Engineer: The target is a DUF7878 domain-containing protein from Actinomycetes, possibly just one domain of it: MRIDYHGINAADLRGSTIADYLVNIEADFELSDEAGVIYSEFAFPIAELARELARWIAQGEDVATDFSFSSLSFPEPGSVTITRSGSGWTAGSMFADDRTPAPVPWAVLARGIEGFVEDVRKDVAALGIDPSFIGATRD

The starting nanobody, numbered sequentially along its chain, is: QVQLVESGGGLVQPRGSLRLSCAASGFTIKGFAMSWYRQAPGKEREMVSTISAINGRTNYSDSVKGRFTISRDNAKNTVYLHMNSLKPEDTAVYYCNAISLKNLPWGQGTQVTVSS

Folding the sequences together gives this model.
């Protein structure tokens, strides 16, 4: 699973509440696997996704239930999903085609998510915004 | 093979209308945000309009807002651009593509010419 983004910006940001950050820090977004792109979107709430994935991965494999991104910016959840599948996990989107990505081990998934969260934290900081609201994937 | 085929362009008088189509093959547009771009001679390709993968949310450049309407038909694997109130400055080759960091191949585009 790869999460790529481009053009992160806070162009519409007017306040400094956590909700303001979750809604107004946006990017062009791509979710992909080894077979190709699964789902893409514009003006995607990239910092909100990073925050929710950081919280989810921090639970650990034994505790984690399936992930379904519930965003303040969308009326329906599931733009990004991560589902237990046998001994591994599959990333997907409820709004994409009905293909089933190959499962990956939790360790591979966690490393990818940790890298993504760290990249978003750095990019949010580069916009002049304190990235602490995103949290950390580990203590 | 991934392919995008634009059609529906032509020569039109000012204040006229055109409808462009973008037929995709080799991939399914469902799950992708789709965009129209245009390129006038000697200028860089610019975004004109974008439509969301999820909820039909749309965005327009300031220069076309209120005059152009983007739509999609996932069952036909096709994106549309309805252009009203056309102006000479809308003269360009129009392209569609998916929003993707992997940069899908461009089609040949469709020429729109608005007489001055």
């Amino acid at each position: 699973m790869r999460i790529d983004y481009h053009g992160i910006n806070a162009a519409d940001l007017r306040g400094s509440t956590i909700a303001d950050y979750l809604v107004n820090i946006e990017a062009d977004f791509e979710l992909s696997d080894e077979a190709g792109v699964i789902y893409s979107e514009f003006a995607f709430p990239i910092a909100e996704l990073a925050r929710e994935l950081a919280r989810w991965i921090a639970q650990g494999e034994d505790v984690a239930t399936d992930f379904s991104f519930s965003s303040l910016s969308f009326p329906e959840p599931g733009s990004v999903t991560i589902t237990r599948s046998g001994s591994g996990w599959t990333a997907g989107s409820m709004f994409a085609d009905d293909r089933t990505p190959a499962p990956v081990p939790w360790a591979v998934l966690a490393r990818g998510i940790e890298g993504f969260v760290e990249d978003v934290r750095k990019d949010v900081a580069a916009l002049g915004i304190d990235p602490s609201f995103i949290g950390a994937t580990r203590d | 093979q991934v392919q995008l085929v634009e059609s529906g362009g032509g020569l039109v008088q000012p204040r006229g209308s055109l409808r462009l189509s973008c037929a995709a093959s080799g991939f399914t547009i469902k799950g992708f945000a789709m965009s129209w771009y245009r390129q006038a001679p000697g200028k860089e390709r610019e975004m004109v309009s974008t439509i969301s993968a999820i909820n039909g949310r749309t965005n327009y450049s300031d220069s076309v807002k209120g005059r152009f309407t983007i739509s999609r038909d996932n069952a036909k694997n096709t994106v549309y651009l309805h252009m009203n109130s056309l102006k000479p400055e809308d003269t360009a080759v129009y392209y569609c593509n998916a929003i993707s960091l992997k940069n899908l191949p461009w089609g040949q585009g469709t020429q729109v010419t608005v007489s001055s």

Analyst: All the structures and effects here are computed predictions of the interface, not measurements.

Engineer: What happens when the binder takes Ala53Asp in CDR2 and Ser100Asn in CDR3?

Analyst: Computed binding goes down sharply. Ala53 rests against target Tyr39 and hydrogen-bonds through its backbone to target Glu41, while Ser100 hydrogen-bonds to target Glu30. The mutant has no reliable pose. An aspartate near Glu41 may be repelled, but the two substitutions can't be judged separately.

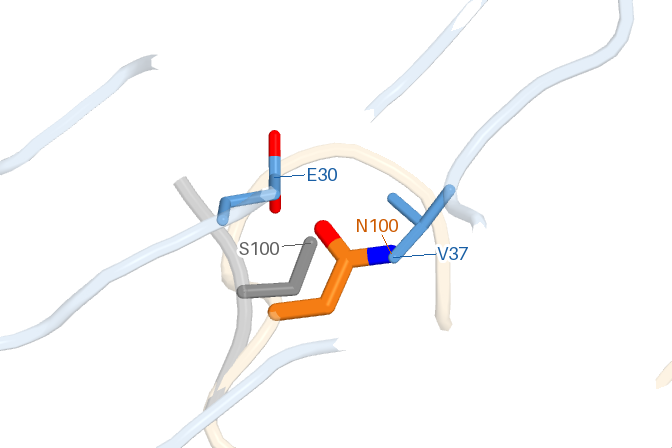
Ser100Asn beside target Glu30 and Val37, with the old side chain gray, the new one orange and target residues blue. Dashes in these pictures mark polar contacts in a single prediction; the text follows the consensus of the predictions, so the two can differ.

Engineer: How about Ala33Gln in CDR1 with Ile54Leu in CDR2?

Analyst: Computed binding goes down a long way. Ala33 pairs backbone to backbone with target Ser40 and touches Glu41, and Ile54 nestles among target Tyr39, Phe74, Ser79 and Phe95. No convincing complex emerges. Glutamine may crowd the backbone pairing, or leucine's different branching may fit the aromatic patch poorly.

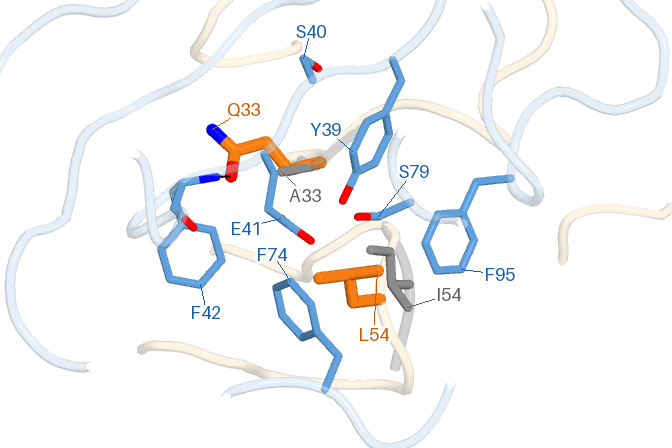
Ile54Leu and Ala33Gln with target Tyr39, Ser40, Glu41, Phe74 and Phe95.

Engineer: And Asn55Thr alone, in CDR2?

Analyst: Computed binding goes down. Asn55 only grazes target Phe74 and Pro75, yet with threonine the pose becomes uncertain. Such faint contacts don't explain the loss.

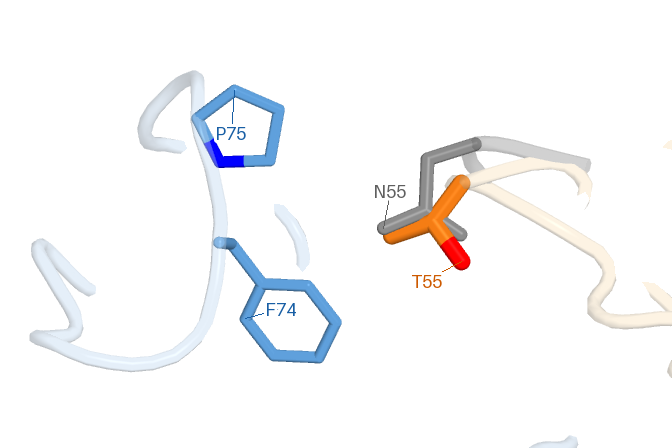
Asn55Thr near target Phe74 and Pro75.

Engineer: What does Phe32Ser do in CDR1?

Analyst: It sends computed binding down. The phenylalanine ring lies against target Val37, whereas serine hardly reaches Val37 or Ser40. In CDR3, Leu101 also loses its packing against target Glu30, and Lys102 against Val37. The ring therefore seems to both cover a hydrophobic spot and support the neighboring loop.

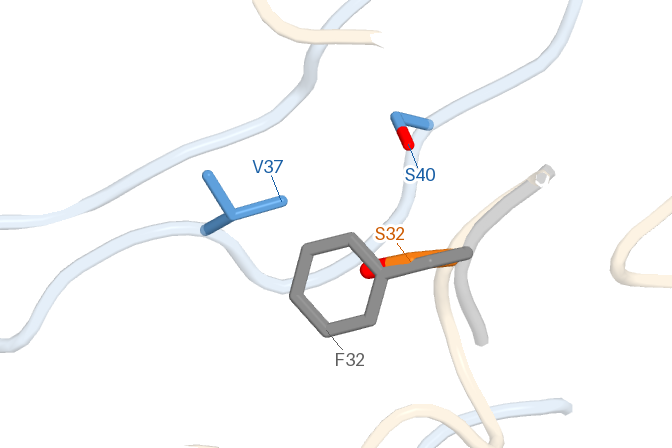
Phe32Ser with target Val37 and Ser40.

Engineer: Suppose it is Phe32Tyr, together with Asn55Arg?

Analyst: Computed binding goes down steeply. Phe32's contact with target Val37 and Asn55's light touch on target Phe74 and Pro75 give way to an unsettled pose. Tyrosine adds a hydroxyl and arginine adds length and charge, and either could be unwelcome beside these nonpolar residues.

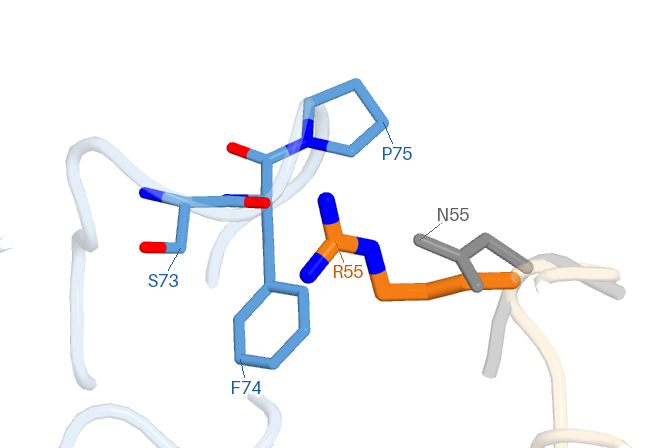
Asn55Arg near target Ser73, Phe74 and Pro75, with the mutant laid onto the starting pose.

Engineer: What about Ile51Tyr in CDR2?

Analyst: Down goes computed binding. Ile51 just brushes target Phe42, and the tyrosine mutant can't be placed with confidence. This position usually points into a nanobody's core, so a large ring might disturb the loop from within.

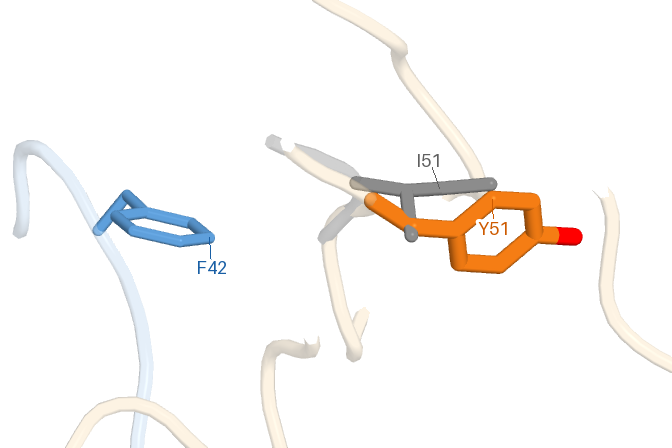
Ile51Tyr near target Phe42.

Engineer: How do Gly31Glu and Ala33Asn fare in CDR1?

Analyst: Computed binding goes down heavily. Both original residues form backbone hydrogen bonds with the backbone of target Ser40, which lies in a strand, and the mutant finds no dependable pose. That pairing needs a close approach, which larger polar side chains may obstruct.

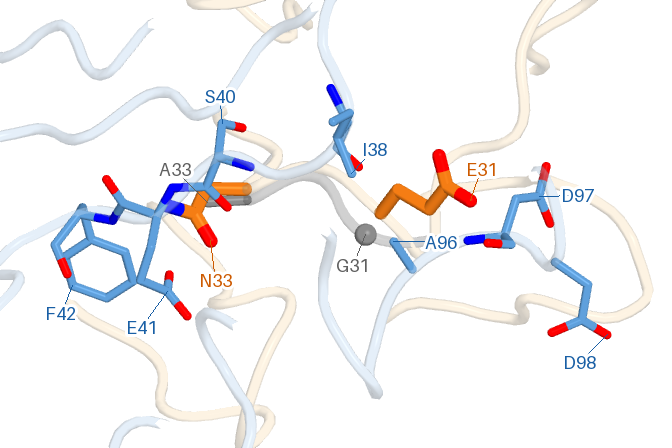
Ala33Asn and Gly31Glu near target Ser40, Glu41, Ala96 and Asp97, with the mutant laid onto the starting pose.

Engineer: What comes of Lys30Arg in CDR1 plus Arg57Ser in CDR2?

Analyst: Computed binding goes down by a wide margin. Lys30 leans on target Ala96, and Arg57 hydrogen-bonds to the backbone of target Phe42. The mutant's placement is unreliable. Serine is probably too short for Arg57's bond, though the bulkier arginine tip at 30 could also matter.

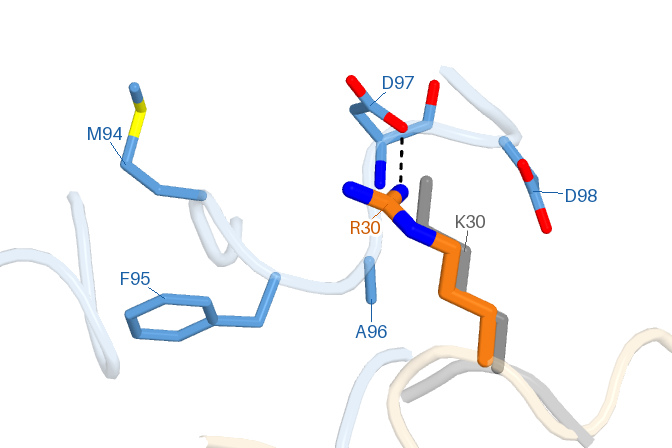
Lys30Arg beside target Phe95, Ala96 and Asp97.

Engineer: And Gly31Met paired with Ser100Asn?

Analyst: Computed binding again goes far down. Gly31 bonds to the backbone of target Ser40 and Ser100 to target Glu30, but the mutant gives no trustworthy pose. Methionine may be too long here. Ser100Asn now features in two large losses, though never alone. The starting design remains the current lead.

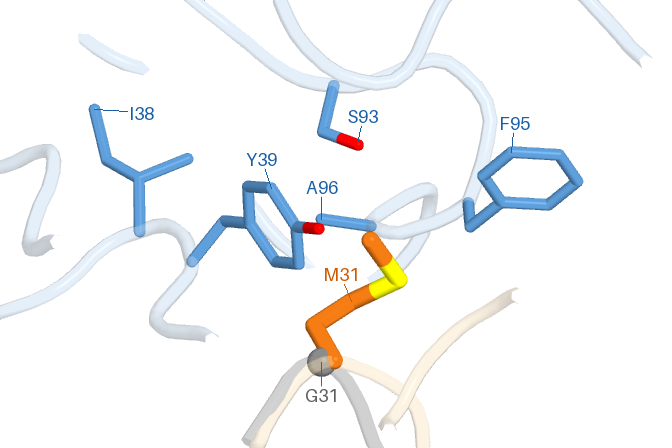
Gly31Met among target Ile38, Tyr39, Phe95 and Ala96.

Engineer: What about Ser52Lys in CDR2 with Lys102Ser in CDR3?

Analyst: Computed binding goes up, making this mutant the current lead. Ser52 hydrogen-bonds to target Glu41, whereas lysine stretches along Glu41 and Phe42 to bond with the backbone of Ala43. At 102, packing on target Val37 is exchanged for hydrogen bonds to target Glu30, including one from the binder's backbone.

Binder Ala33 gains contact with Phe42, and Ile54 a backbone bond to Glu41. Binder Arg57 and Asn59 let go of Phe42, and Ala33 loses one bond to Ser40. Lysine's reach and serine's hydroxyl both seem suited to this acidic surface, so the credit can't be divided.

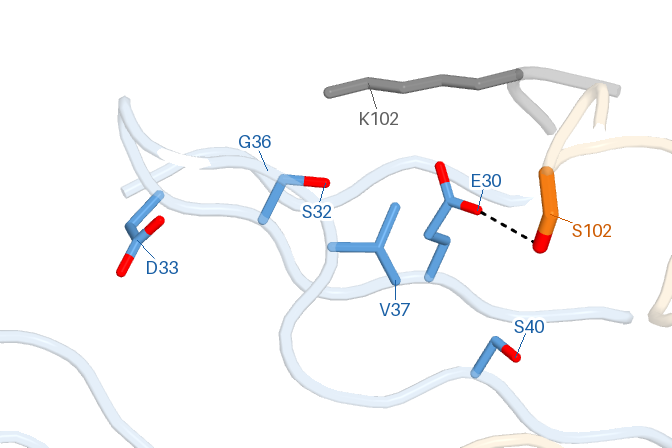
Lys102Ser with target Glu30, Val37 and Ser40.

Engineer: On that lead, what does Ala53Lys do?

Analyst: Computed binding goes down drastically. Ala53 sits against target Tyr39 with its backbone bonded to Glu41, and lysine leaves no credible pose. Both charges have now appeared here in large losses, which suggests a snug site with little room for a bigger, charged side chain.

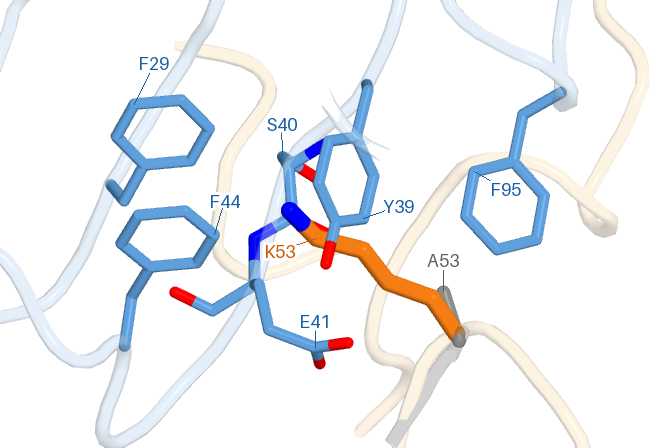
Ala53Lys near target Tyr39, Glu41 and Phe95, with the mutant laid onto the current lead's pose.

Engineer: How about Ser100Asp and Ser102Asn in CDR3?

Analyst: They take computed binding a long way down. In the current lead Ser100 has no lasting target contact, while Ser102 hydrogen-bonds to target Glu30. The mutant's pose is unresolved. Aspartate may repel Glu30, and asparagine may not reproduce serine's short bonding geometry.

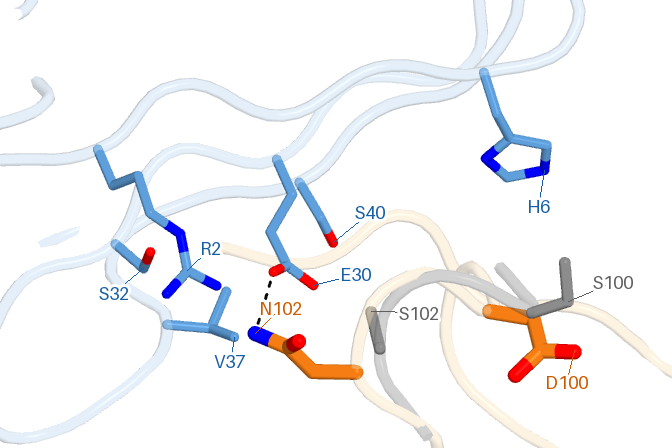
Ser102Asn and Ser100Asp near target His6, Glu30, Val37 and Ser40.

Engineer: And Phe32Asn with Leu101Glu?

Analyst: Computed binding goes down sharply. Asn32 trades packing on target Val37 for a hydrogen bond to Ser40. Leu101 covers target Asp4, Tyr5, His6 and Glu30, but glutamate keeps only His6.

Binder Lys30 gains a salt bridge to target Asp97 while leaving Phe95, and Ala33 regains a bond to Ser40. Lys52 loses its bond to target Ala43, and Ser102 its backbone bond to Glu30. The new polar contacts apparently can't make up for lost packing and an acid placed among acids.

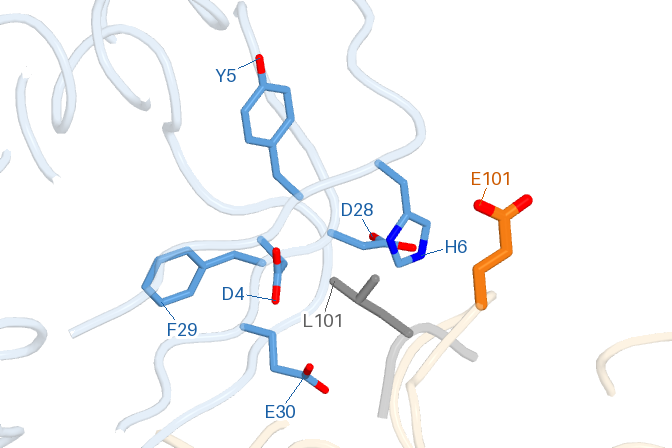
Leu101Glu with target Asp4, Tyr5, His6, Asp28 and Glu30.

Engineer: What happens with Gly31Ala in CDR1 and Thr50Ser in CDR2?

Analyst: Computed binding goes up, and both substitutions join the current lead. Ala31 keeps the backbone pairing with target Ser40 and adds packing against Phe95 and Ala96. Ser50 touches target Phe42 just as threonine does.

Binder Lys30 forms a salt bridge with target Asp97, Lys52 bonds to the backbone of Phe42, and Asn59 returns to Phe42, while Ile99 slips off target Asp28. A methyl group may fill a gap too small for glutamate or methionine, although Gly31Ala isn't tested alone.

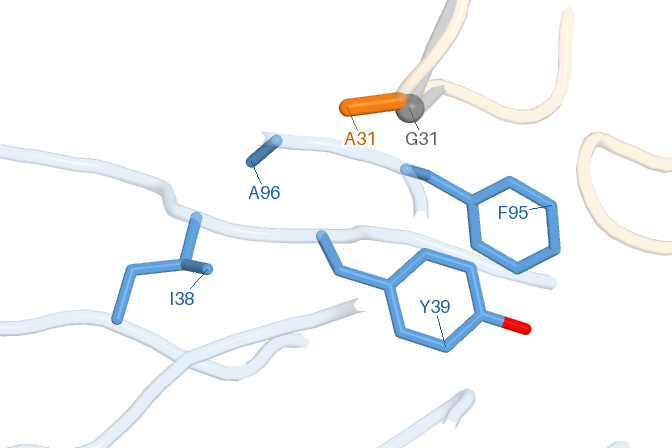
Gly31Ala with target Ile38, Tyr39, Phe95 and Ala96.

Engineer: What about Ala33Ile with Ile54Phe?

Analyst: Computed binding goes down severely. Ala33 pairs with target Ser40 and lies against Glu41 and Phe42, while Ile54 bonds through its backbone to Glu41 and packs on Phe74 and Phe95. No firm pose is predicted for the mutant. Both substitutions stay hydrophobic, so excess bulk at either site is a plausible cause.

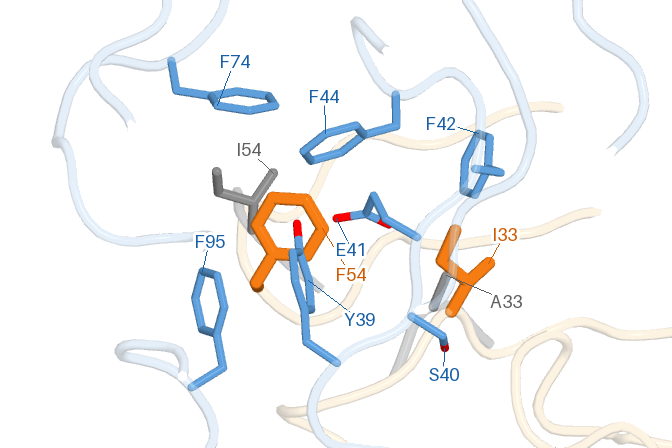
Ile54Phe and Ala33Ile near target Ser40, Glu41, Phe42, Phe74 and Phe95, with the mutant laid onto the current lead's pose.

Engineer: And Ser100Pro by itself?

Analyst: Computed binding goes up, so proline enters the current lead. Ser100 hydrogen-bonds to target Glu30 at this stage, whereas proline makes no persistent target contact. Backbone bonds from binder Ile99 to target Ser40 and from Leu101 to Glu30 also disappear. In exchange, Phe32 packs against Ser40, and Ile99 against target Asp28 and Glu41. Proline restricts the backbone, so it may hold CDR3 in a shape that packs better.

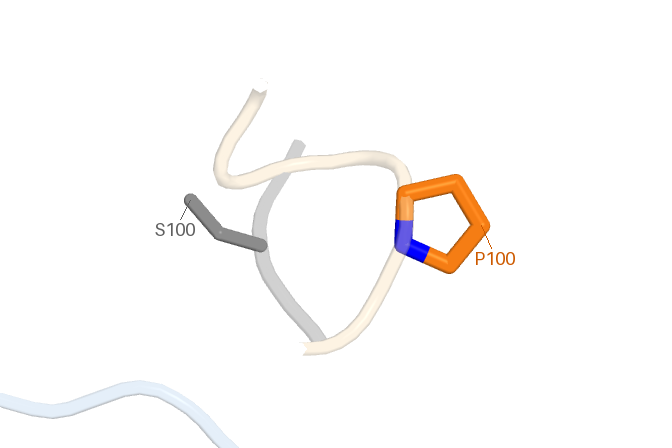
Ser100Pro, with the previous binder laid onto the new pose and no target residue close enough to draw.

Engineer: What do Thr28Ser in CDR1 and Ser102Thr in CDR3 do?

Analyst: With these, computed binding goes up, and both are carried into the current lead. Neither residue at 28 holds a steady target contact here, and Thr102 keeps serine's hydrogen bonds to target Glu30 and Ser40. The contacts don't explain the gain or show which substitution supplies it.

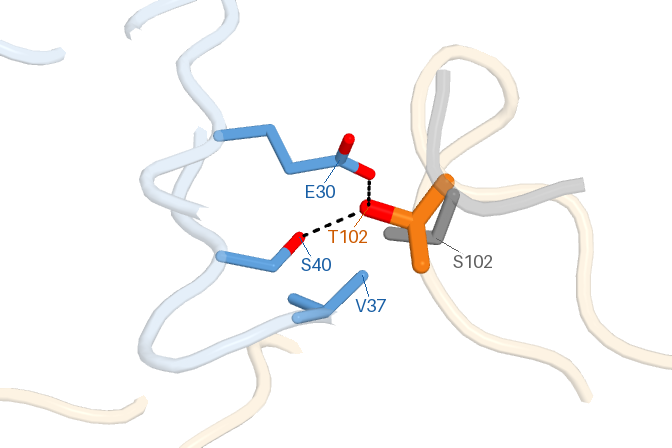
Ser102Thr with target Glu30, Val37 and Ser40.

Engineer: How does Ala33Met with Thr102Tyr turn out?

Analyst: Computed binding goes down a great deal. Ala33 fits against target Ser40, Glu41 and Phe42, and Thr102 bonds to Glu30 and Ser40, but the mutant has no well-defined pose. Methionine may crowd the strand, while tyrosine carries its hydroxyl much farther out than threonine. The current lead stays.

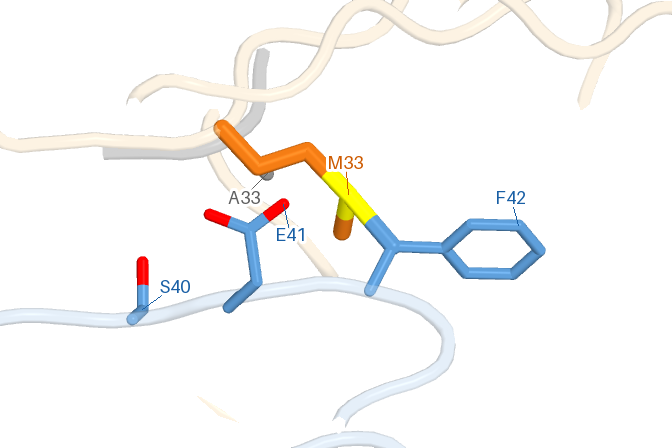
Ala33Met with target Ser40, Glu41 and Phe42.

Engineer: Which design is best overall?

Analyst: The one carrying Thr28Ser, Gly31Ala, Thr50Ser, Ser52Lys, Ser100Pro and Lys102Thr. Its computed binding is far above the starting design's, and its interface is predicted with confidence. Its sequence is: QVQLVESGGGLVQPRGSLRLSCAASGFSIKAFAMSWYRQAPGKEREMVSSIKAINGRTNYSDSVKGRFTISRDNAKNTVYLHMNSLKPEDTAVYYCNAIPLTNLPWGQGTQVTVSS

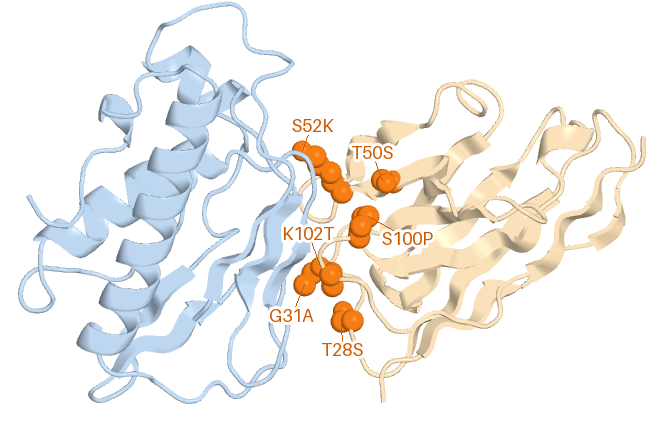
The final complex, with the target pale blue, the binder pale orange and side chains that differ from the start shown as orange spheres.

Engineer: So what does this target want from a binder?

Analyst: The predictions favor a close backbone fit along target Ser40 and Glu41, with small alanines at binder positions 31, 33 and 53. Around that, they favor hydrophobic packing: Phe32 on target Val37, Ile54 against Phe74, Met94 and Phe95, Ile99 over Asp28, Glu41 and Phe42, and Leu101 across Asp4, Tyr5 and Asp28 to Glu30.

The favored polar contacts are binder Lys30 to target Asp97, Lys52 to the backbone of Ala43, and a short hydroxyl side chain at 102 to Glu30 and Ser40. Proline is favored at 100, probably for loop shape.

The predictions argue against anything larger than alanine at 31, 33 or 53, against new acids near the target's own, and against small polar replacements for Phe32. Ile51 and Asn55 are also best left alone, despite their faint contacts. Many of these warnings rest on paired substitutions, including all those for 31 and 33, so they are less certain than the evidence from single substitutions.